Nanobody mutations against a MarR family transcriptional regulator

The target is a transcriptional regulator of the MarR family, represented by this sequence: MTNERLRLFQAVRLKGRAKADDLAAAAGLSGDAAAPILRDLQAAGHIEEARERLKLTPVGRIALEAELAEERDTVDRAALVAAYHEFDDHNNVLKALMTRWQLKDESTPNDHTDATYDGAVIDDLGVLDVAFAPLLQRFVDLAPRLGHYPAKFARALQLIREGDHSWFARPLADSYHTVWFELHEELIGLAGLTRADEAAAGRAL

Its binding site is a helical surface where hydrophobic side chains lie among charged and polar ones. The binder is a nanobody (VHH) that starts as: QLQLVESGGGLVQAGGSMRLSCAASRNIFLDTIGWHRQAPGKQRELVAKILFSATTYADSVKGRFTISRDNTKNTVYLQMNSLKVEDTAVYYCAASKFNKEPEYWGQGTQVTVSS

The predicted pose of the binder on its target:
Amino acid sequence: MTNERLRLFQAVRLKGRAKADDLAAAAGLSGDAAAPILRDLQAAGHIEEARERLKLTPVGRIALEAELAEERDTVDRAALVAAYHEFDDHNNVLKALMTRWQLKDESTPNDHTDATYDGAVIDDLGVLDVAFAPLLQRFVDLAPRLGHYPAKFARALQLIREGDHSWFARPLADSYHTVWFELHEELIGLAGLTRADEAAAGRAL
Amino acid sequence: QLQLVESGGGLVQAGGSMRLSCAASRNIFLDTIGWHRQAPGKQRELVAKILFSATTYADSVKGRFTISRDNTKNTVYLQMNSLKVEDTAVYYCAASKFNKEPEYWGQGTQVTVSS
Repeated sequence: MTNERLRLFQAVRLKGRAKADDLAAAAGLSGDAAAPILRDLQAAGHIEEARERLKLTPVGRIALEAELAEERDTVDRAALVAAYHEFDDHNNVLKALMTRWQLKDESTPNDHTDATYDGAVIDDLGVLDVAFAPLLQRFVDLAPRLGHYPAKFARALQLIREGDHSWFARPLADSYHTVWFELHEELIGLAGLTRADEAAAGRAL
Repeated sequence: QLQLVESGGGLVQAGGSMRLSCAASRNIFLDTIGWHRQAPGKQRELVAKILFSATTYADSVKGRFTISRDNTKNTVYLQMNSLKVEDTAVYYCAASKFNKEPEYWGQGTQVTVSS
């Protein structure tokens, strides 16, 4: 319960600018649970609305960074860094799957008309998802606020298997790839790193 | 740590077939598994590799060799058809992280193709 506010506050940052319903879904909350939290964040001057979308204010960005720093101080840093090191192997494989999803033969764009090809890539994503699950659980154990991520990956994979293949990598939705990118951002923050530093080391997209 | 054990090598006549197996001591879901070969007096060369369902073959074996995997047995196979004398080599199984040089190697299995 105490994690729900920080999940939602962070969701505003991760999405940049989003509708209240999209923020609730991103945080793993019902609209009813999210509404009072968003009202409180808005009343505190941390988020603001324009054209039905919410975004961080400058004051809200500072407040969020302070709350994330407090969370970081509660996490076993050595255990998190060790788990994050293991995450690099999973991330490299995920990037390879994204390339195969987008390109069929190194240079041929995938137009998604070959059901056998796409099916093989989807099956391989399923194998990665199973292989990743123990590491994801370790992250949730280390930082319980991340507890909504397992369900988000499961939902994206379910939608793919039900035939909506856009949930593989569709931008601006909680597709499998979008959820993965956001989790990676979360882990970088919890480890006390920046995405710029990780990109320079060859670990960030 | 990972241990790899090859089996299935031996003597076969040209035009024949043979299947090699590589058994891993743990799951290899995230590993790239490759078959390499070394003929006498030659450098070791990649023959085929597999990561999930994605496969890559050396030009010299395309259409004749097939790499496959059985995740329930932690085993990778190399089916070799239409064998030629120049396929004679010691065949090694190797495991690597994605896009890295092999880190783990088996002891090798001899394949001899007689004319």

Residues are numbered sequentially along each chain, with no antibody numbering scheme. All structures and binding changes here are computed predictions, not laboratory observations.

At the start, the binder's CDR1 loop rests on target His90, Val127 and Ala131. CDR2 covers target Val93, Leu97, Val127 and Leu128 and hydrogen bonds to Arg100 and Asp124. In CDR3, binder Lys97 forms a salt bridge with target Asp89, while binder Phe98 lies against target Asn92 and Ala96. This design is the first running best, and each mutant is made from the running best of the moment.

Does Ser53Trp give the target a stronger partner than the running best? No, the predicted partner is weaker. Binder Ser53, in CDR2, hydrogen bonds to target Arg100 and Asp124, and its backbone also bonds to Asp124. The tryptophan mutant cannot be placed reliably on the target, so its contacts are unknown. A bulky indole probably fits poorly where a small hydroxyl sits between charged groups.

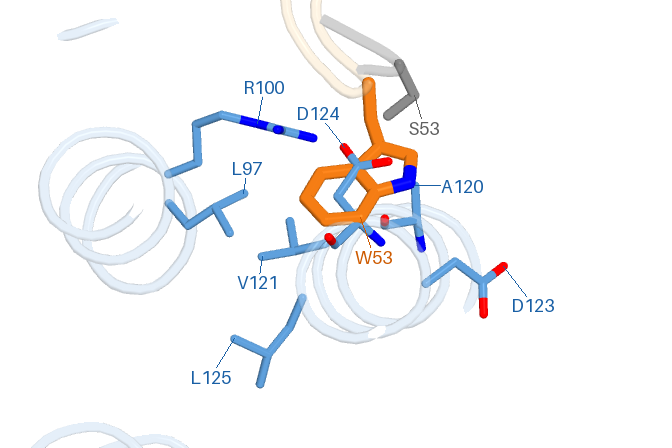
Ser53Trp is laid onto the earlier pose near target Arg100 and Asp124, with the old side chain gray, the new one orange and target residues blue. Here and below, any dashes link polar atoms that lie close in one sampled model; the discussion ignores those that don't recur across predictions.

Does the Phe29Val mutant bind less well than the running best? No, it is predicted to bind far better. In CDR1, binder Phe29 rests against target Val127 and Ala131, whereas valine only grazes them. Elsewhere, binder Leu51 gains a contact with target Val93. Removing the ring may let the rest of the binder settle more comfortably. Phe29Val is carried forward.

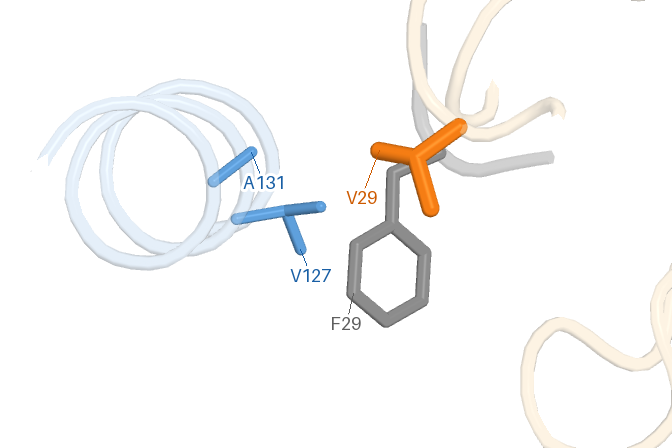
Phe29Val is shown beside target Val127 and Ala131.

Does Ser53Thr give this binder better affinity than the running best has? No, its computed affinity is poorer. Threonine keeps serine's hydrogen bonds to target Arg100 and Asp124, including the backbone bond, and adds packing against Asp124. These contacts do not explain the loss, though the extra methyl group may be awkward in a close polar setting.

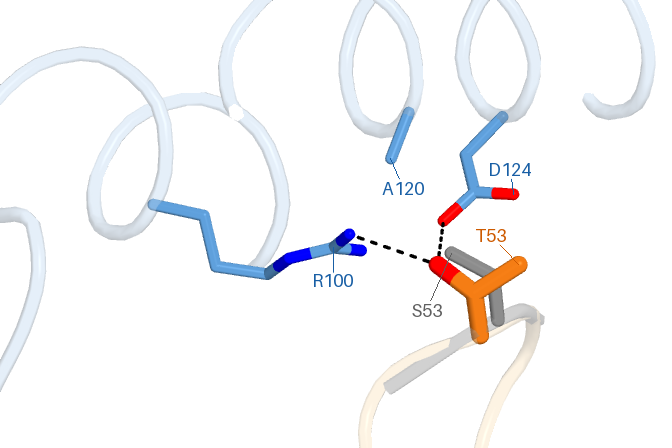
Ser53Thr is shown with target Arg100, Ala120 and Asp124.

What is the binding outcome of Leu51Ile? A reduction is predicted. Binder Leu51, in CDR2, touches target Val93, but isoleucine makes no lasting contact, and binder Ala54 also loses its contact with target Arg100. Since the two side chains are isomers, shape is the likely cause: branching next to the backbone may shift the loop.

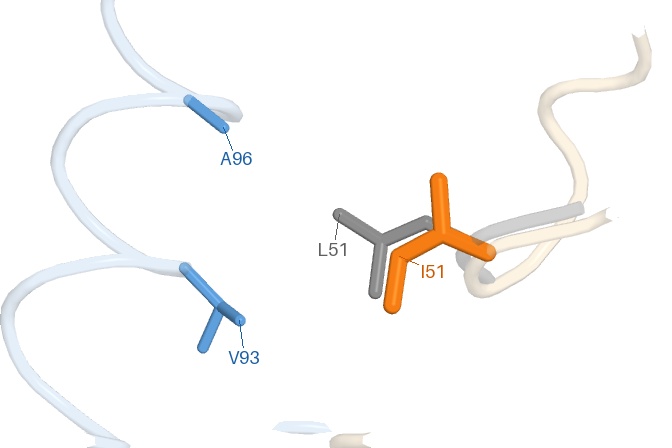
Leu51Ile is shown near target Val93 and Ala96.

Would Ala54Val count as an affinity-maturing mutation? No, it erodes the modelled affinity. Either residue at this CDR2 position lies against target Arg100. With valine, however, binder Leu51 parts from target Val93 and binder Phe98 from target Asn92, suggesting that the added bulk nudges the binder out of position.

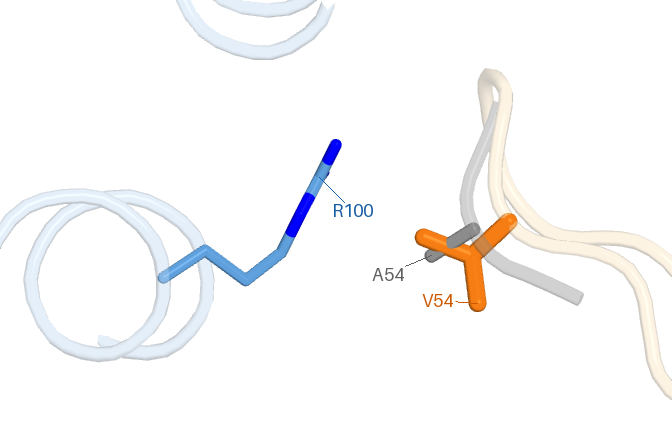
Ala54Val is shown against target Arg100.

Would Glu101Asp tighten or loosen the grip on the target? Likely neither, as predicted binding is about the same. Neither acid at this CDR3 position stays in contact with the target, so shortening the side chain while keeping its charge presumably matters little. The running best keeps Glu101.

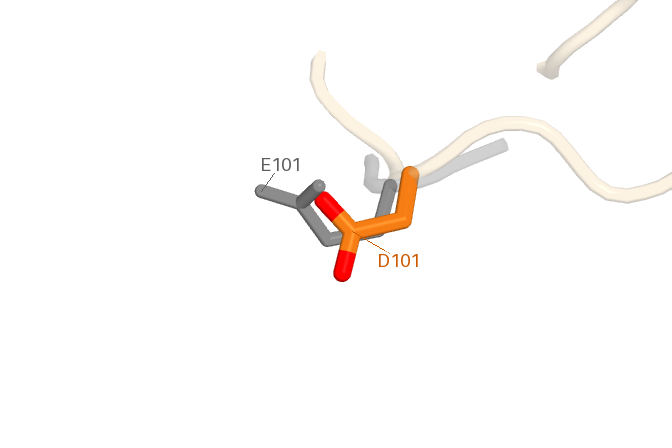
Glu101Asp is shown with no target residue close enough to draw.

Does Phe52Leu make the binder a stronger partner than the running best? Yes, a stronger one is predicted. In CDR2, binder Phe52 covers target Val93, Leu97, Asp124, Val127 and Leu128, and leucine keeps all but Leu128. Binder Leu30 gains packing against target Val93 and Ala131, while binder Leu51 eases away from Val93. A smaller hydrophobic side chain may serve this patch while letting CDR1 move closer. Phe52Leu joins Phe29Val in the running best.

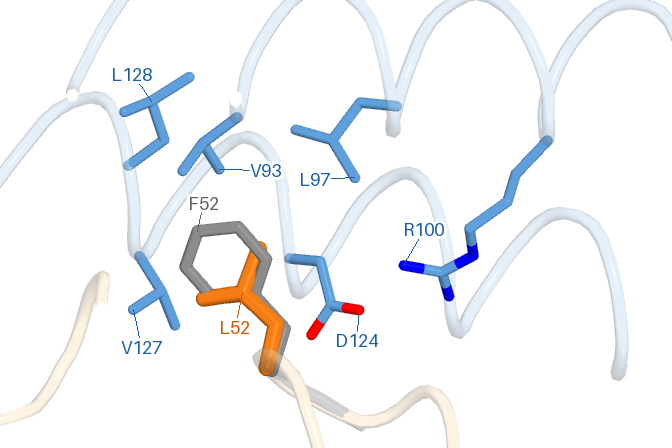
Phe52Leu is shown among target Val93, Leu97, Asp124, Val127 and Leu128.

Does the Leu51Val mutant bind less well than the running best? Yes, it is expected to bind less well. Binder Leu51 now only brushes target Val93 and Ala96, and valine has no persistent contact at all. Like isoleucine, valine branches next to the backbone, so leucine may matter for the shape of the loop as well as for its reach.

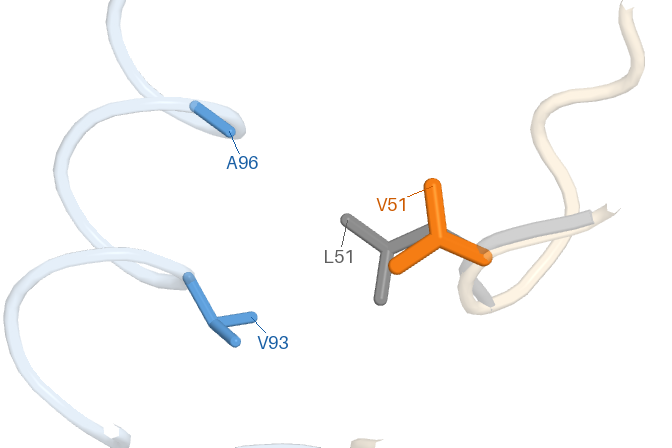
Leu51Val is shown near target Val93 and Ala96.

Does Leu52Asn bring better affinity than the running best has? No, predicted affinity is far poorer. Binder Leu52 contacts target Val93, Leu97, Asp124 and Val127, while asparagine meets only Ala96. The interface also rearranges: binder Leu30 loses target Ala131, binder Lys97 loses its packing against target Asp89, binder Phe98 trades target Ala96 for Asp89 and Val93, and binder Val29 settles onto target Val127. A polar amide seems a poor match for this largely hydrophobic patch.

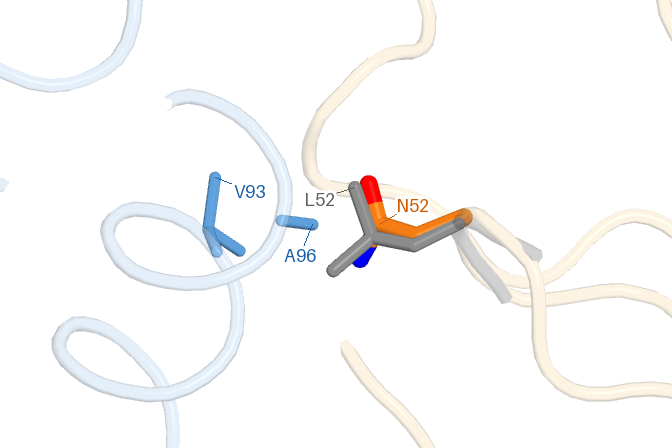
Leu52Asn is shown near target Val93 and Ala96, with the old binder laid onto the new pose.

What does Leu30Arg do to binding? A large reduction is computed. Binder Leu30, in CDR1, nestles among target His90, Val93, Leu128 and Ala131. Arginine gives up these contacts for a salt bridge with target Glu86, and binder Val29 moves against target Val127 and Ala131. The new charge pair apparently cannot repay the lost hydrophobic packing.

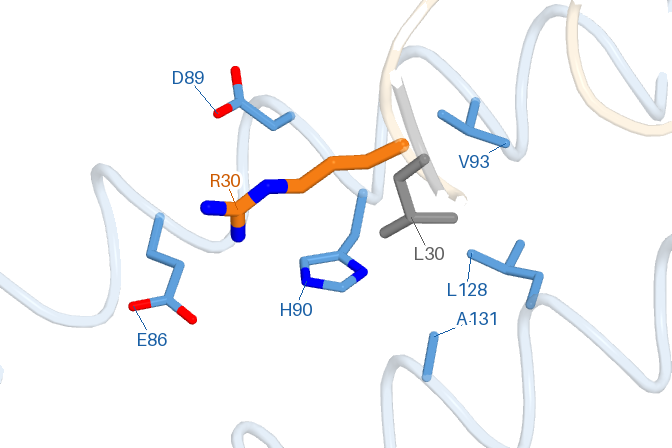
Leu30Arg is shown with target Glu86, His90, Val93, Leu128 and Ala131.

Would Val29Glu mature the binder's affinity? No, it is predicted to erode it. Binder Val29 lightly touches target Val127 and Ala131. Glutamate packs more fully against Val127, but binder Leu52 loses target Val93. Placing a charge beside nonpolar residues probably costs more than the closer contact returns.

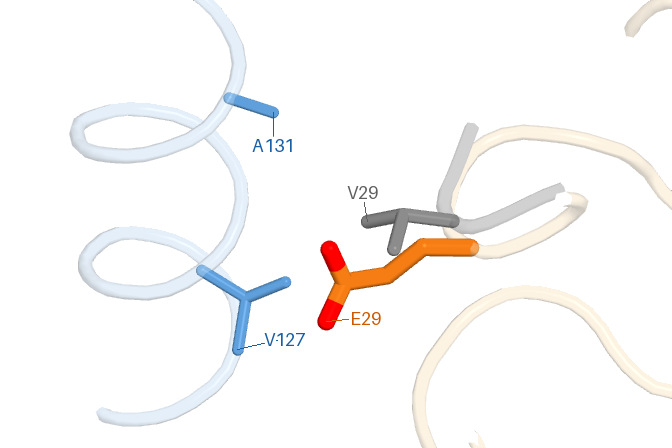
Val29Glu is shown beside target Val127 and Ala131.

Would Leu30Pro tighten or loosen the grip? It greatly loosens the modelled grip. Proline touches only target Asp89, abandoning leucine's contacts with His90, Val93, Leu128 and Ala131, while binder Val29 presses closer to target Val127 and Ala131. Proline likely lacks the reach to fill this hollow, and its ring may also distort CDR1.

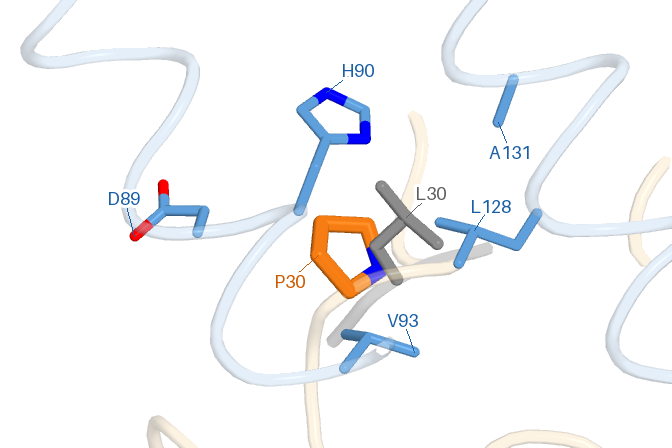
Leu30Pro is shown with target Asp89, His90, Val93, Leu128 and Ala131.

Does Leu30Tyr offer the target a stronger partner than the running best? No, the prediction is a far weaker one. Tyrosine keeps all of leucine's neighbours, adding a contact with target Asp89 and a hydrogen bond to target His90. Yet binder Leu52 loses target Val93 and Leu97. The larger ring may prop CDR2 away from the surface, so that a local gain costs packing elsewhere.

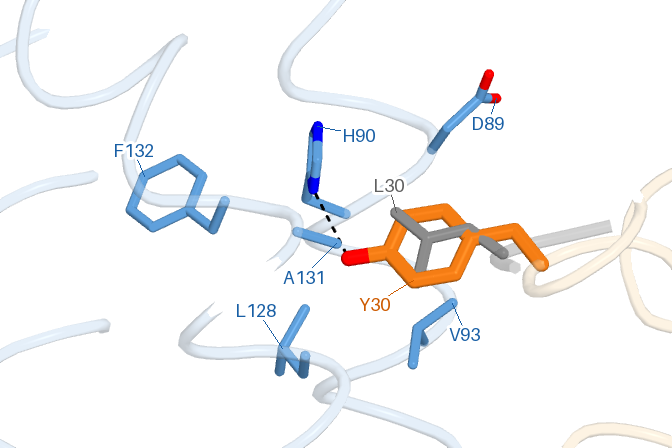
Leu30Tyr is shown among target Asp89, His90, Val93, Leu128 and Ala131.

Does the Phe98Val mutant bind less well than the running best? No, its computed binding is better. In CDR3, binder Phe98 lies against target Asn92 and Ala96. Valine keeps Asn92 and exchanges Ala96 for Val93, suggesting that a compact hydrophobic group fits this stretch of helix more easily. Phe98Val is carried forward with Phe29Val and Phe52Leu.

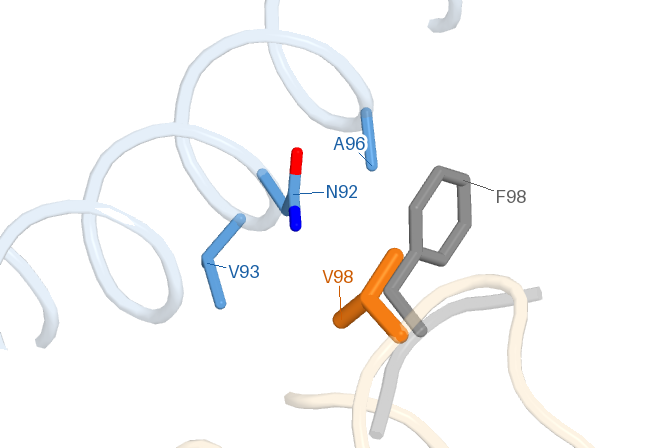
Phe98Val is shown against target Asn92, Val93 and Ala96.

Does Ser53His give better affinity than the running best has? No, poorer affinity is expected. Histidine still hydrogen bonds to target Asp124, backbone bond included, and packs against Ala120 and Asp124. But serine's bond to target Arg100 disappears, and binder Leu52 loses target Leu97. The ring may be too large to link both charged residues as serine does.

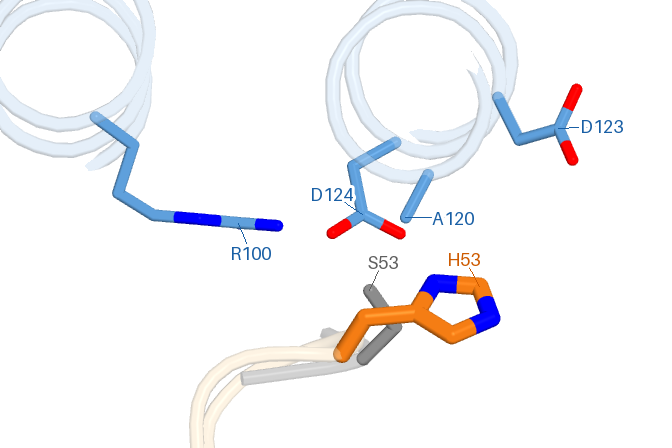
Ser53His is shown with target Arg100, Ala120 and Asp124.

What is the binding outcome of Leu52Glu? A large reduction is predicted. In the running best, binder Leu52 contacts target Leu97, Asp124 and Val127. No dependable binding arrangement emerges for the mutant, so there are no new contacts to compare. Burying a carboxylate among hydrophobic residues, beside the like charge of Asp124, is plausibly costly.

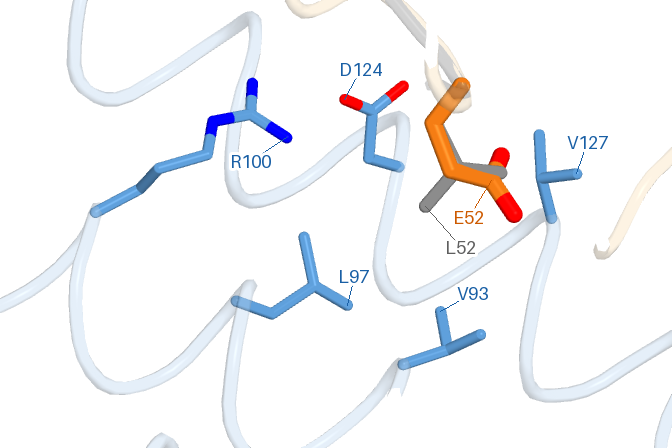
Leu52Glu is laid onto the earlier pose near target Val93, Leu97, Arg100, Asp124 and Val127.

The best design overall carries Phe29Val, Phe52Leu and Phe98Val. Its interface is modelled with confidence, and it is predicted to bind far better than the start. Its sequence is: QLQLVESGGGLVQAGGSMRLSCAASRNIVLDTIGWHRQAPGKQRELVAKILLSATTYADSVKGRFTISRDNTKNTVYLQMNSLKVEDTAVYYCAASKVNKEPEYWGQGTQVTVSS

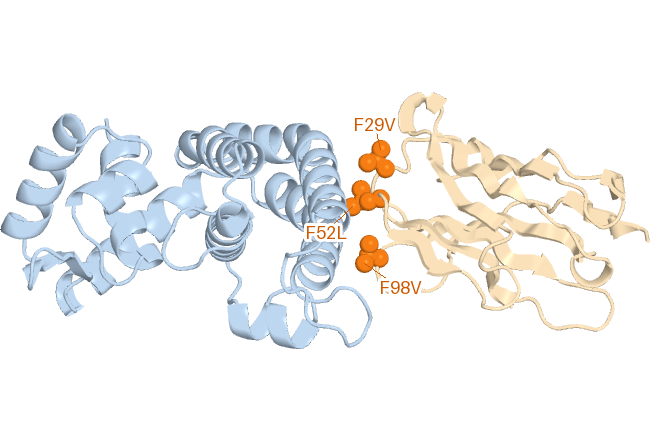
The whole final complex shows the target in pale blue and the binder in pale orange, with the side chains that differ from the start as orange spheres.

Against this target, the predictions favor medium-sized hydrophobic side chains at the core of the interface: binder Leu30 against target His90, Val93, Leu128 and Ala131, and binder Leu52 against target Leu97, Asp124 and Val127. Beside these they favor small residues, with binder Ser53 bonding to both target Arg100 and Asp124, and binder Ala54 resting on that arginine. Valine is preferred to phenylalanine at binder positions 29 and 98. Binder Lys97 supplies a salt bridge to target Asp89, though no mutant tests its worth.

On the binder, the predictions argue against charge at positions 29, 30 and 52, a polar amide at 52, proline or tyrosine at 30, branching next to the backbone at 51, and added bulk at 53 or 54. They favor side chains that let all three loops sit against the helices together, even where a larger residue would touch more of the target by itself.